# Mutating a minibinder against a sigma 54-interacting transcriptional regulator

The target was a sigma 54-interacting transcriptional regulator from Enterobacteriaceae, possibly a single domain of it.

Target sequence: LNVLISGETGTGKELVAKAIHEASPRAVNPLVYLNCAALPESVAESELFGHVKGAVTGAISNRSGKFEMADNGTLFLDEIGELSLALQAKLLRVLQYGDIQRVGDDRSLRVDVRVLAAT

Starting binder sequence: QEFDFDKMSALIVIRENPDGSFDVKVYEIDKDGLELLRKGKAESVEELKEFLSPYLKQFPNVLFGLVLPGDDVKMAGGDDPEKALEELLQ

Co-folded model of the target and the binder:
Amino acid sequence: LNVLISGETGTGKELVAKAIHEASPRAVNPLVYLNCAALPESVAESELFGHVKGAVTGAISNRSGKFEMADNGTLFLDEIGELSLALQAKLLRVLQYGDIQRVGDDRSLRVDVRVLAAT
Amino acid sequence: QEFDFDKMSALIVIRENPDGSFDVKVYEIDKDGLELLRKGKAESVEELKEFLSPYLKQFPNVLFGLVLPGDDVKMAGGDDPEKALEELLQ
Repeated sequence: LNVLISGETGTGKELVAKAIHEASPRAVNPLVYLNCAALPESVAESELFGHVKGAVTGAISNRSGKFEMADNGTLFLDEIGELSLALQAKLLRVLQYGDIQRVGDDRSLRVDVRVLAAT
Repeated sequence: QEFDFDKMSALIVIRENPDGSFDVKVYEIDKDGLELLRKGKAESVEELKEFLSPYLKQFPNVLFGLVLPGDDVKMAGGDDPEKALEELLQ
């Protein structure tokens, strides 16, 4: 993770992420938001990385995750401390190598995402 | 790096262009979000420091974001804004 912003609420921190994104070469690409609070780990993992049909409860179809949606853009992760330590470790590996796997799928996808995080 | 947003009174976003110039936006941070106070361009680090000097004196805690030509982002900040700016520009 390149940047960690701490604070009491998420609305002001989201605006910082927007200001940085708009000043960057990625401004024409997506800025994708995910609030990590109050999600079970399996839901948060599926939101981040997507899933294949049947991989998680209620997965009636394949679904792209936030990393795929933010490809070539910026992903803002609010309340990142709510993720389990295991999921935070997986996230760091994704940032280091640039590969993701949808939940339930062994194939890797390459992404180029700038991540900004807040707690 | 970690920054305490609740303590910050201003956000200064700087884009370093390939020609060495800077595009700058100065925001005040308040309970309603970000308020743009000024934007402008500086042709050198010296001009950038002159442009920012009044705001560094006005605001007790400043968060800086610097977007580099190669798509990297650097951040600095704290209760010594002049020191934070120097660290940012190294």

Every structure and every effect on binding described here was predicted by computation, not measured.

## Met75→Val

In the starting sequence, binder Met75 reached from the fifth strand to Val3 and Ile20 of the target. The design with valine here underperformed in silico, and the mutation was dropped. Val75 kept the contact with Val3 but lost Ile20, probably because its short, branched side chain could not span both hydrophobic residues.

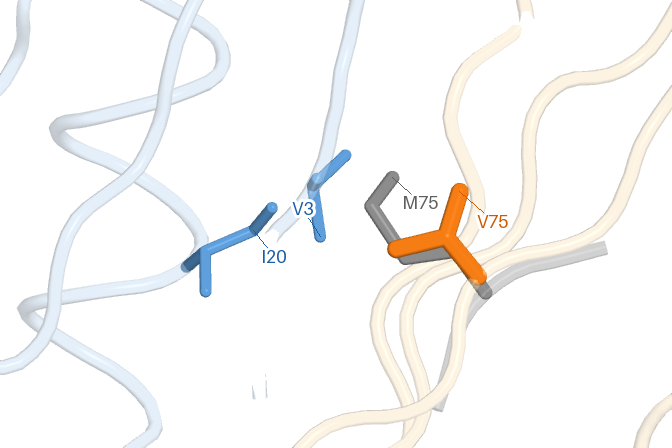
Met75→Val beside target Val3 and Ile20, with the old side chain in gray, the new one in orange and target residues in blue. These views use one predicted model apiece and draw its polar contacts as dashes; some don't hold up in repeat predictions, and the text doesn't count them.

## Leu11→Phe and Gly33→Arg

Leu11, on the binder's first strand, packed against target Val16, while Gly33, on the third, only grazed target Leu15. Together the mutations were expected to enhance affinity, and this design became the parent sequence.

Phe11 covered Val16, Ala19 and Ile20 of the target helix, whereas Arg33 still only grazed Leu15. A broad ring on a nonpolar helix face is the more plausible source of the gain, but neither mutation was tested alone.

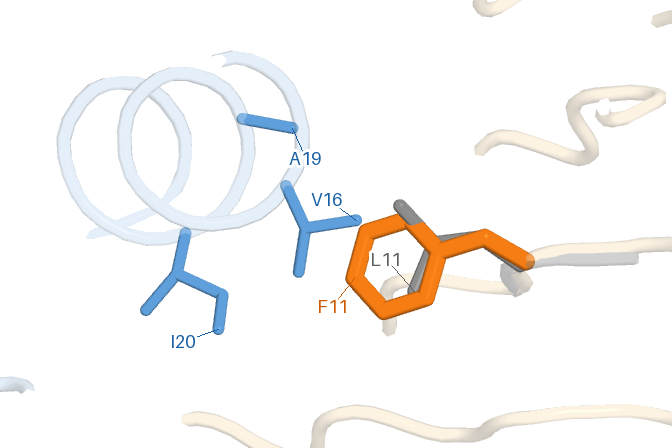
Leu11→Phe with target Val16, Ala19 and Ile20.

## Leu34→Phe

Binder Leu34, in the third strand, lay against target Leu15 and Val16. Phenylalanine scored about the same, so leucine stayed. The ring touched the same residues, and binder Leu63 gained contact with Val16. Either hydrophobic side chain apparently covered this spot adequately.

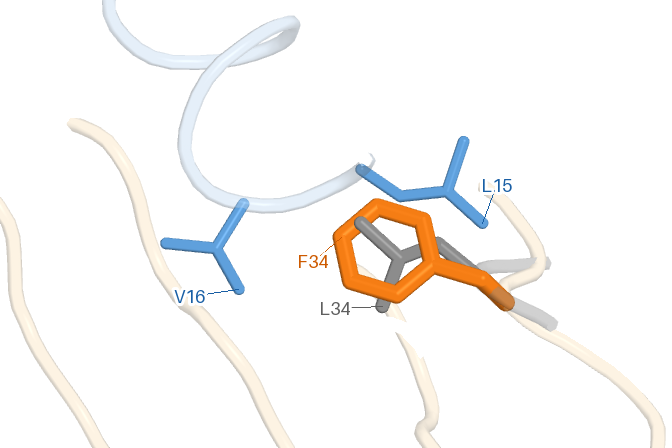
Leu34→Phe with target Leu15 and Val16.

## Glu2→Lys and Asp4→Asn

In the binder's N-terminal loop, Glu2 touched target Leu4 and Ser6 and hydrogen-bonded to the latter, while Asp4 brushed target Ser6 and Gly7. No real change in affinity was predicted, and neither mutation was kept. Lys2 retained only the packing on Ser6, and Asn4 had no consistent partner. The original negative charges therefore seemed dispensable, at least when changed together.

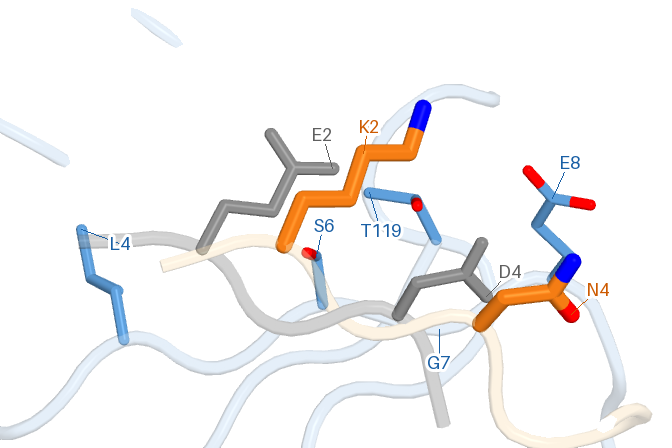
Glu2→Lys and Asp4→Asn near target Leu4, Ser6, Gly7, Glu8 and Thr119.

## Phe3→Pro

Phe3, in the same binder loop, held target Ser6 through backbone hydrogen bonds. Proline was predicted to stabilize the complex and entered the parent sequence.

Pro3 preserved those bonds while its surroundings shifted. Binder Glu2 gave up its hydrogen bond to Ser6 but gained target Val3 and Ile5, and binder Leu63 also reached Ile5. Binder Phe5 and Phe11 lost target Ile5 and Ala19, respectively. Proline restricts backbone rotation, so it may have held the loop in a shape suited to pairing with the target.

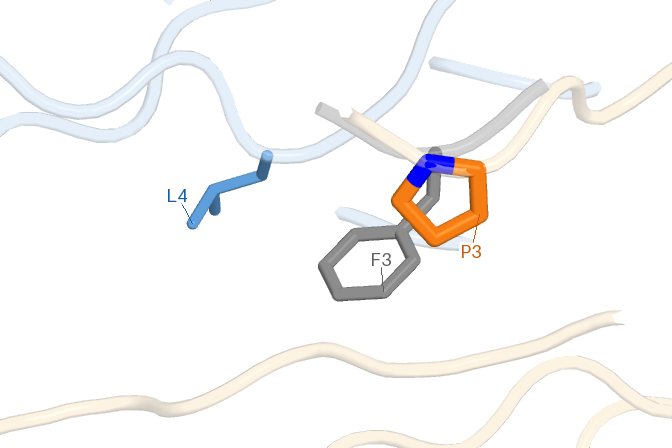
Phe3→Pro next to target Leu4.

## Val67→Glu

Val67, on the binder's fourth strand, rested on target Ala23 and Ser24 at the end of the helix. With glutamate, the design was far inferior by the score and was set aside. No reliable pose emerged, leaving no new contacts to interpret. In this parent sequence, a charged group may have been hard to accommodate beside Ala23.

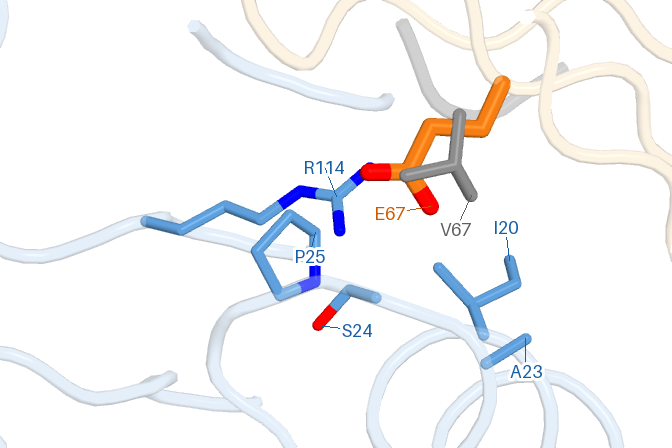
Val67→Glu with target Ile20, Ala23, Ser24, Pro25 and Arg114.

## Val13→Glu

Binder Val13, on the first strand, made only glancing contact with target Ala19 and Ala23. Glutamate was expected to reduce affinity sharply, and valine remained. The binder could not be placed with confidence. Alanines offer a carboxylate no side-chain partner, so the cost of stripping water from the charge may have gone unpaid. Disruption of the binder's own strand was also possible.

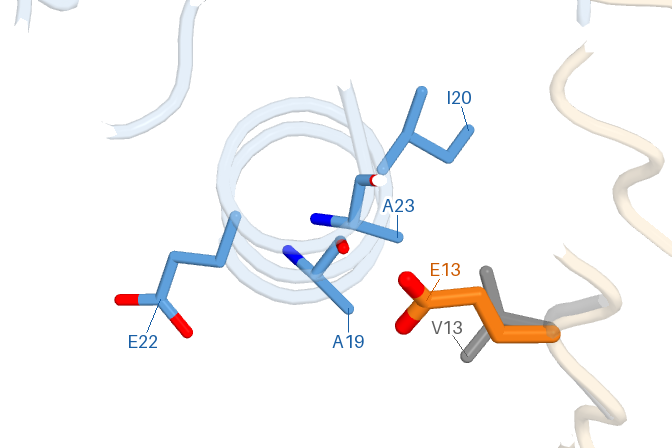
Val13→Glu, laid onto the parent's pose, with target Ala19, Ile20, Glu22 and Ala23.

## Arg33→Lys

Binder Arg33 lay at the edge of the interface, just brushing target Leu15. The lysine design performed on a par with the parent sequence in silico and was not adopted. Lys33 made the same marginal contact, as might be expected when one long, positive side chain replaces another at a peripheral site.

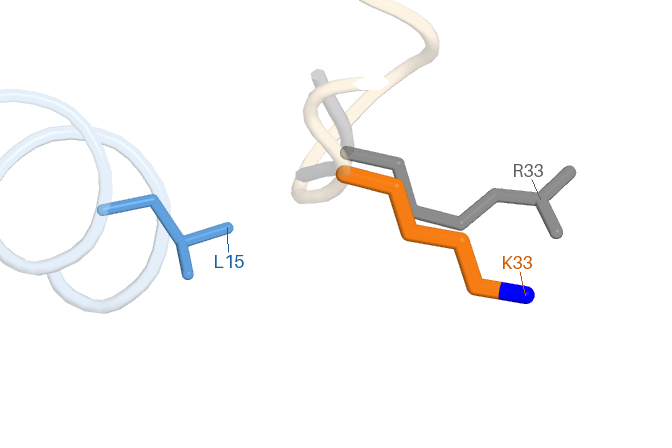
Arg33→Lys beside target Leu15.

## Met75→Val with Pro3, Phe11 and Arg33 present

By now binder Met75 packed on target Leu4 and Ile20. This time valine left the predicted stability of the complex essentially unchanged, and methionine was retained.

Val75 held Leu4 and again lost Ile20. Elsewhere, binder Phe11 regained target Ala19, and binder Val67 lost target Ala23. Phe11, absent from the starting sequence, also covered Ile20, which may have made methionine's reach less important.

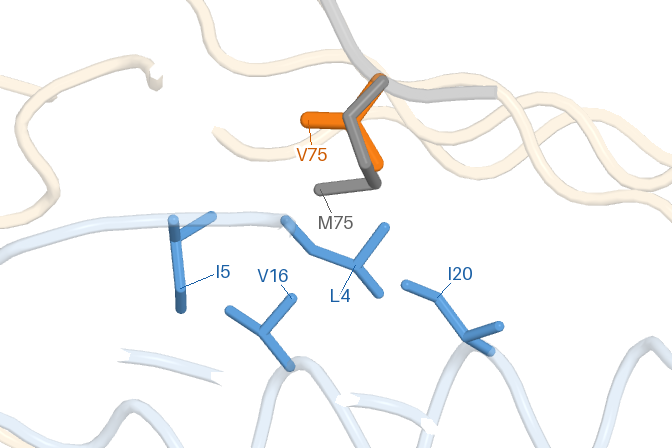
Met75→Val with target Leu4, Ile5, Val16 and Ile20.

## Phe5→Val

Binder Phe5, in the N-terminal loop, paired its backbone with target Ser6 and laid its ring against target Thr9, Gly12, Lys13 and Val16. The valine design outperformed the parent sequence in silico and replaced it.

Val5 kept the backbone bond, Gly12 and Val16, and traded Thr9 and Lys13 for target Ile5. Binder Phe11, Val13 and Asp32 gained target Ala19, Ala23 and Thr11, respectively, and binder Asp71 was no longer close to the like charge of target Asp112. Binder Arg15 lost a hydrogen bond to the backbone of Ala23, and Val67 lost its packing there. The smaller side chain probably let the binder settle more comfortably along the helix.

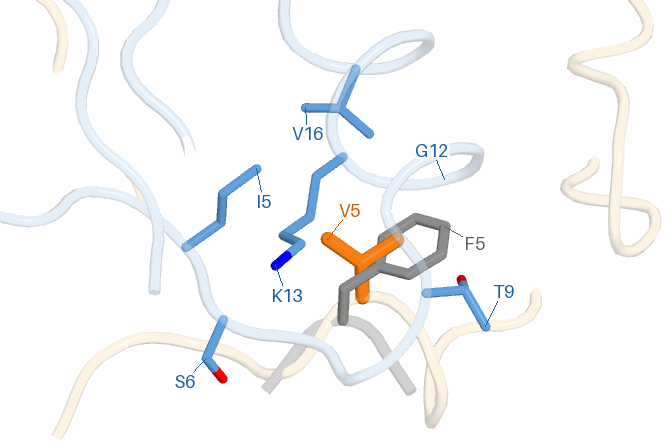
Phe5→Val among target Ile5, Ser6, Thr9, Gly12, Lys13 and Val16.

## Glu2→Ser

Binder Glu2 now lay against target Val3, Ile5, Ser6 and Thr119. Serine was expected to leave affinity about where it was, so the parent sequence stood. Ser2 touched Ile5, hydrogen-bonded to the backbone of Val3 and used its own backbone to bond to Ser6, while binder Asp32 lost target Thr11. The new hydrogen bonds may have offset the reduced packing.

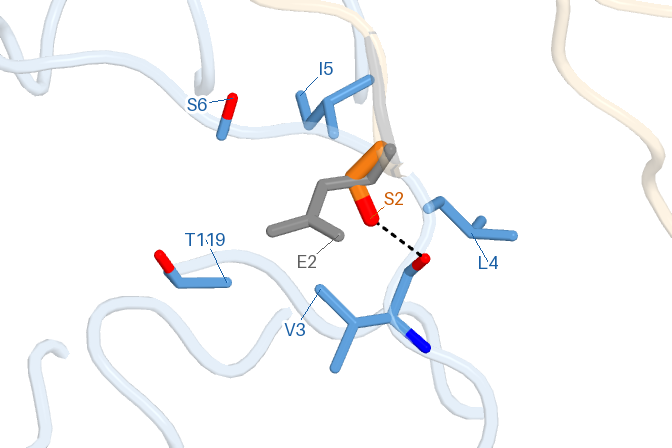
Glu2→Ser with target Val3, Leu4, Ile5, Ser6 and Thr119.

## Glu2→Leu and Val67→Thr

Binder Glu2 contacted target Val3, Ile5, Ser6 and Thr119, and binder Val67 packed on target Ser24. This pair of mutations was predicted to destabilize the complex, and both were discarded.

Leu2 kept all of glutamate's partners except Thr119, while Thr67 only skimmed target Ile20, Ala23 and Ser24. Looser packing at either site could have been responsible, and the design did not separate the two.

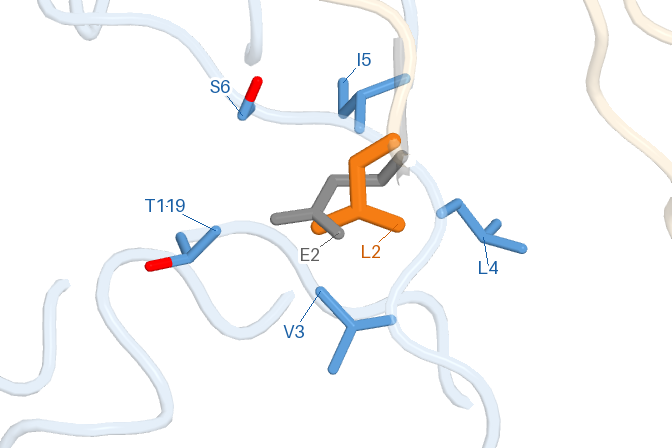
Glu2→Leu with target Val3, Leu4, Ile5, Ser6 and Thr119.

## Val67→Glu with Val5 present

Since Phe5→Val, binder Val67 had packed on target Ser24 but no longer on Ala23. Glutamate now scored level with the parent sequence and was not carried forward.

Glu67 kept Ser24 and formed a salt bridge with target Arg114, while binder Val73 and Met75 lost target Ile20 and Ile5, respectively. The salt bridge may have balanced the lost packing. A mutation with a large predicted cost earlier was thus tolerated here, perhaps because Val5 had changed how the binder sat.

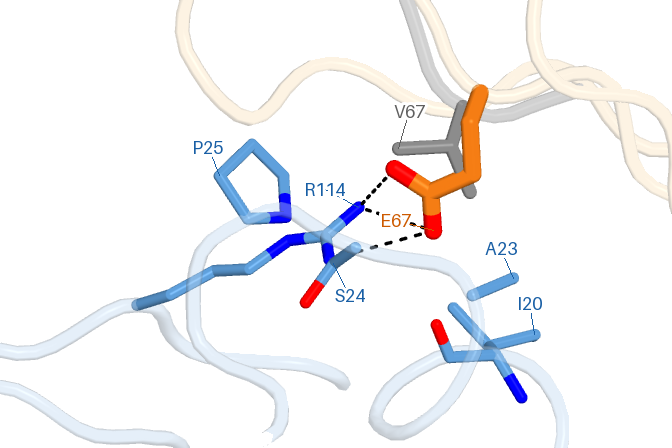
Val67→Glu with target Ile20, Ala23, Ser24, Pro25 and Arg114.

## Pro3→Phe

Binder Pro3 made backbone hydrogen bonds to target Ser6. Restoring the original phenylalanine caused the design to underperform badly in silico, so proline stayed.

The backbone bonds survived. Binder Glu2 lost target Val3 and Ile5 and recovered its hydrogen bond to Ser6, binder Val73 and Met75 picked up Val3, and binder Asp32 lost target Thr11. These exchanges did not readily explain so large a drop, but the result fitted the idea that proline organized the loop.

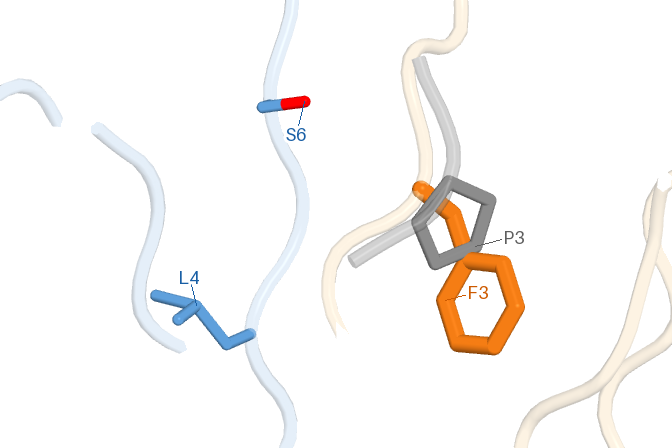
Pro3→Phe beside target Leu4 and Ser6.

## Val13→Gln and Asp72→Leu

Binder Val13 packed on target Ala23, and Asp72, in the binder's fifth strand, lightly touched target Arg114. A large loss of affinity was predicted for the double mutant, which was not kept.

The design had no dependable pose. As with glutamate earlier, a longer polar side chain at position 13 may have suited the alanine surface poorly. However, removing a negative charge near Arg114 could also have contributed.

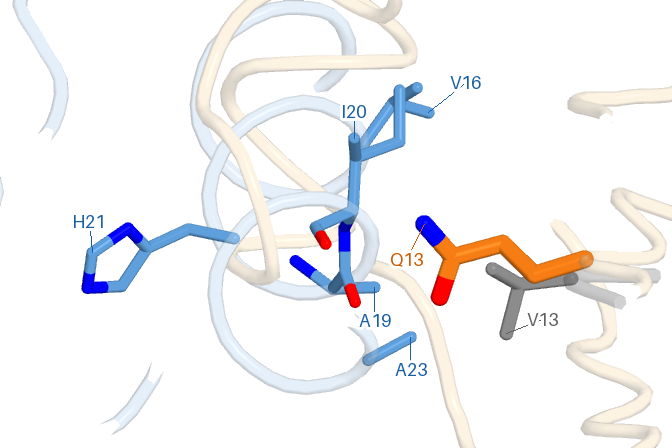
Val13→Gln, laid onto the parent's pose, with target Val16, Ala19, Ile20, His21 and Ala23.

## Glu2→Thr

Binder Glu2 still spanned target Val3, Ile5, Ser6 and Thr119. Threonine was neither superior nor inferior by the score, and glutamate was left in place. Thr2 touched only Ile5 and Ser6, and binder Val5 lost target Val16. Together with the serine result, this suggested that glutamate's extra reach contributed little.

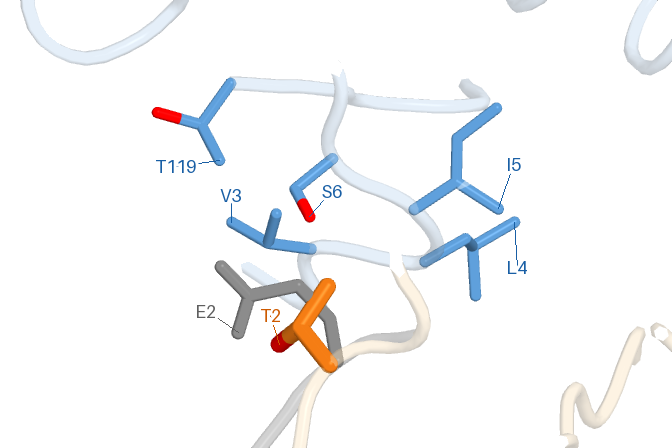
Glu2→Thr with target Val3, Leu4, Ile5, Ser6 and Thr119.

## Met75→Tyr

Binder Met75 nestled against target Leu4, Ile5 and Ile20. Tyrosine was predicted to destabilize the complex severely, and the parent sequence was unchanged. Tyr75 kept Ile5 and Ile20 but exchanged Leu4 for target Val16. Its rigid ring and hydroxyl probably fitted this hydrophobic site poorly, where flexible methionine could adapt and the smaller valine had done less harm.

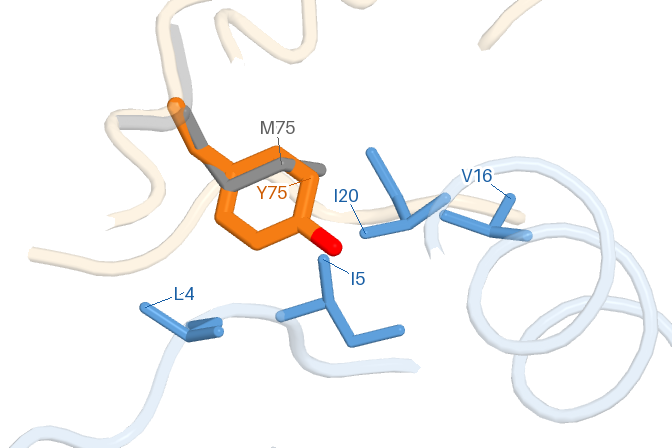
Met75→Tyr among target Leu4, Ile5, Val16 and Ile20.

## The resulting design

The best design was the one produced by Phe5→Val, which also carried Phe3→Pro, Leu11→Phe and Gly33→Arg. It far outperformed the starting sequence in silico, and its interface was predicted with confidence.

Final binder sequence: QEPDVDKMSAFIVIRENPDGSFDVKVYEIDKDRLELLRKGKAESVEELKEFLSPYLKQFPNVLFGLVLPGDDVKMAGGDDPEKALEELLQ

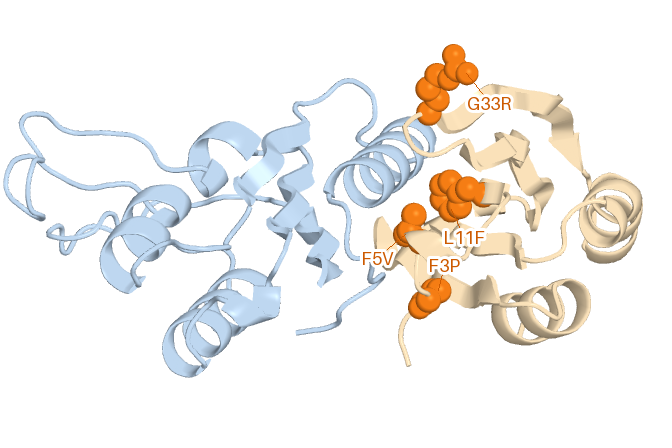
The whole final complex, with the target in pale blue, the binder in pale orange and the side chains that differ from the start as orange spheres.

## What the target wants from a binder

The predictions favored an N-terminal binder loop that paired its backbone with target Ser6. Proline was preferred to phenylalanine at position 3, and so was compact valine at position 5, beside target Ile5, Gly12 and Val16. Position 2 accepted glutamate, serine or threonine.

They also favored nonpolar coverage of the target helix. Binder Phe11 spanned target Val16, Ala19 and Ile20, although its benefit was seen only together with Arg33, for which lysine served equally. Binder Val13 covered target Ala23, and leucine or phenylalanine at position 34 covered target Leu15. Flexible Met75 and its neighbor Val73 packed on target Leu4 and Ile20. At the polar edge, binder Asp6 hydrogen-bonded to target Glu8 and Thr9, and binder Asp71 formed a salt bridge with target Arg26, though neither position was varied.

The computed results argued against tyrosine at position 75 and glutamate at position 13, and less conclusively against glutamine at 13. Valine at 75 and glutamate at 67 were neutral in one parent sequence and costly in another, so the safer predicted choices were methionine at 75 and valine at 67.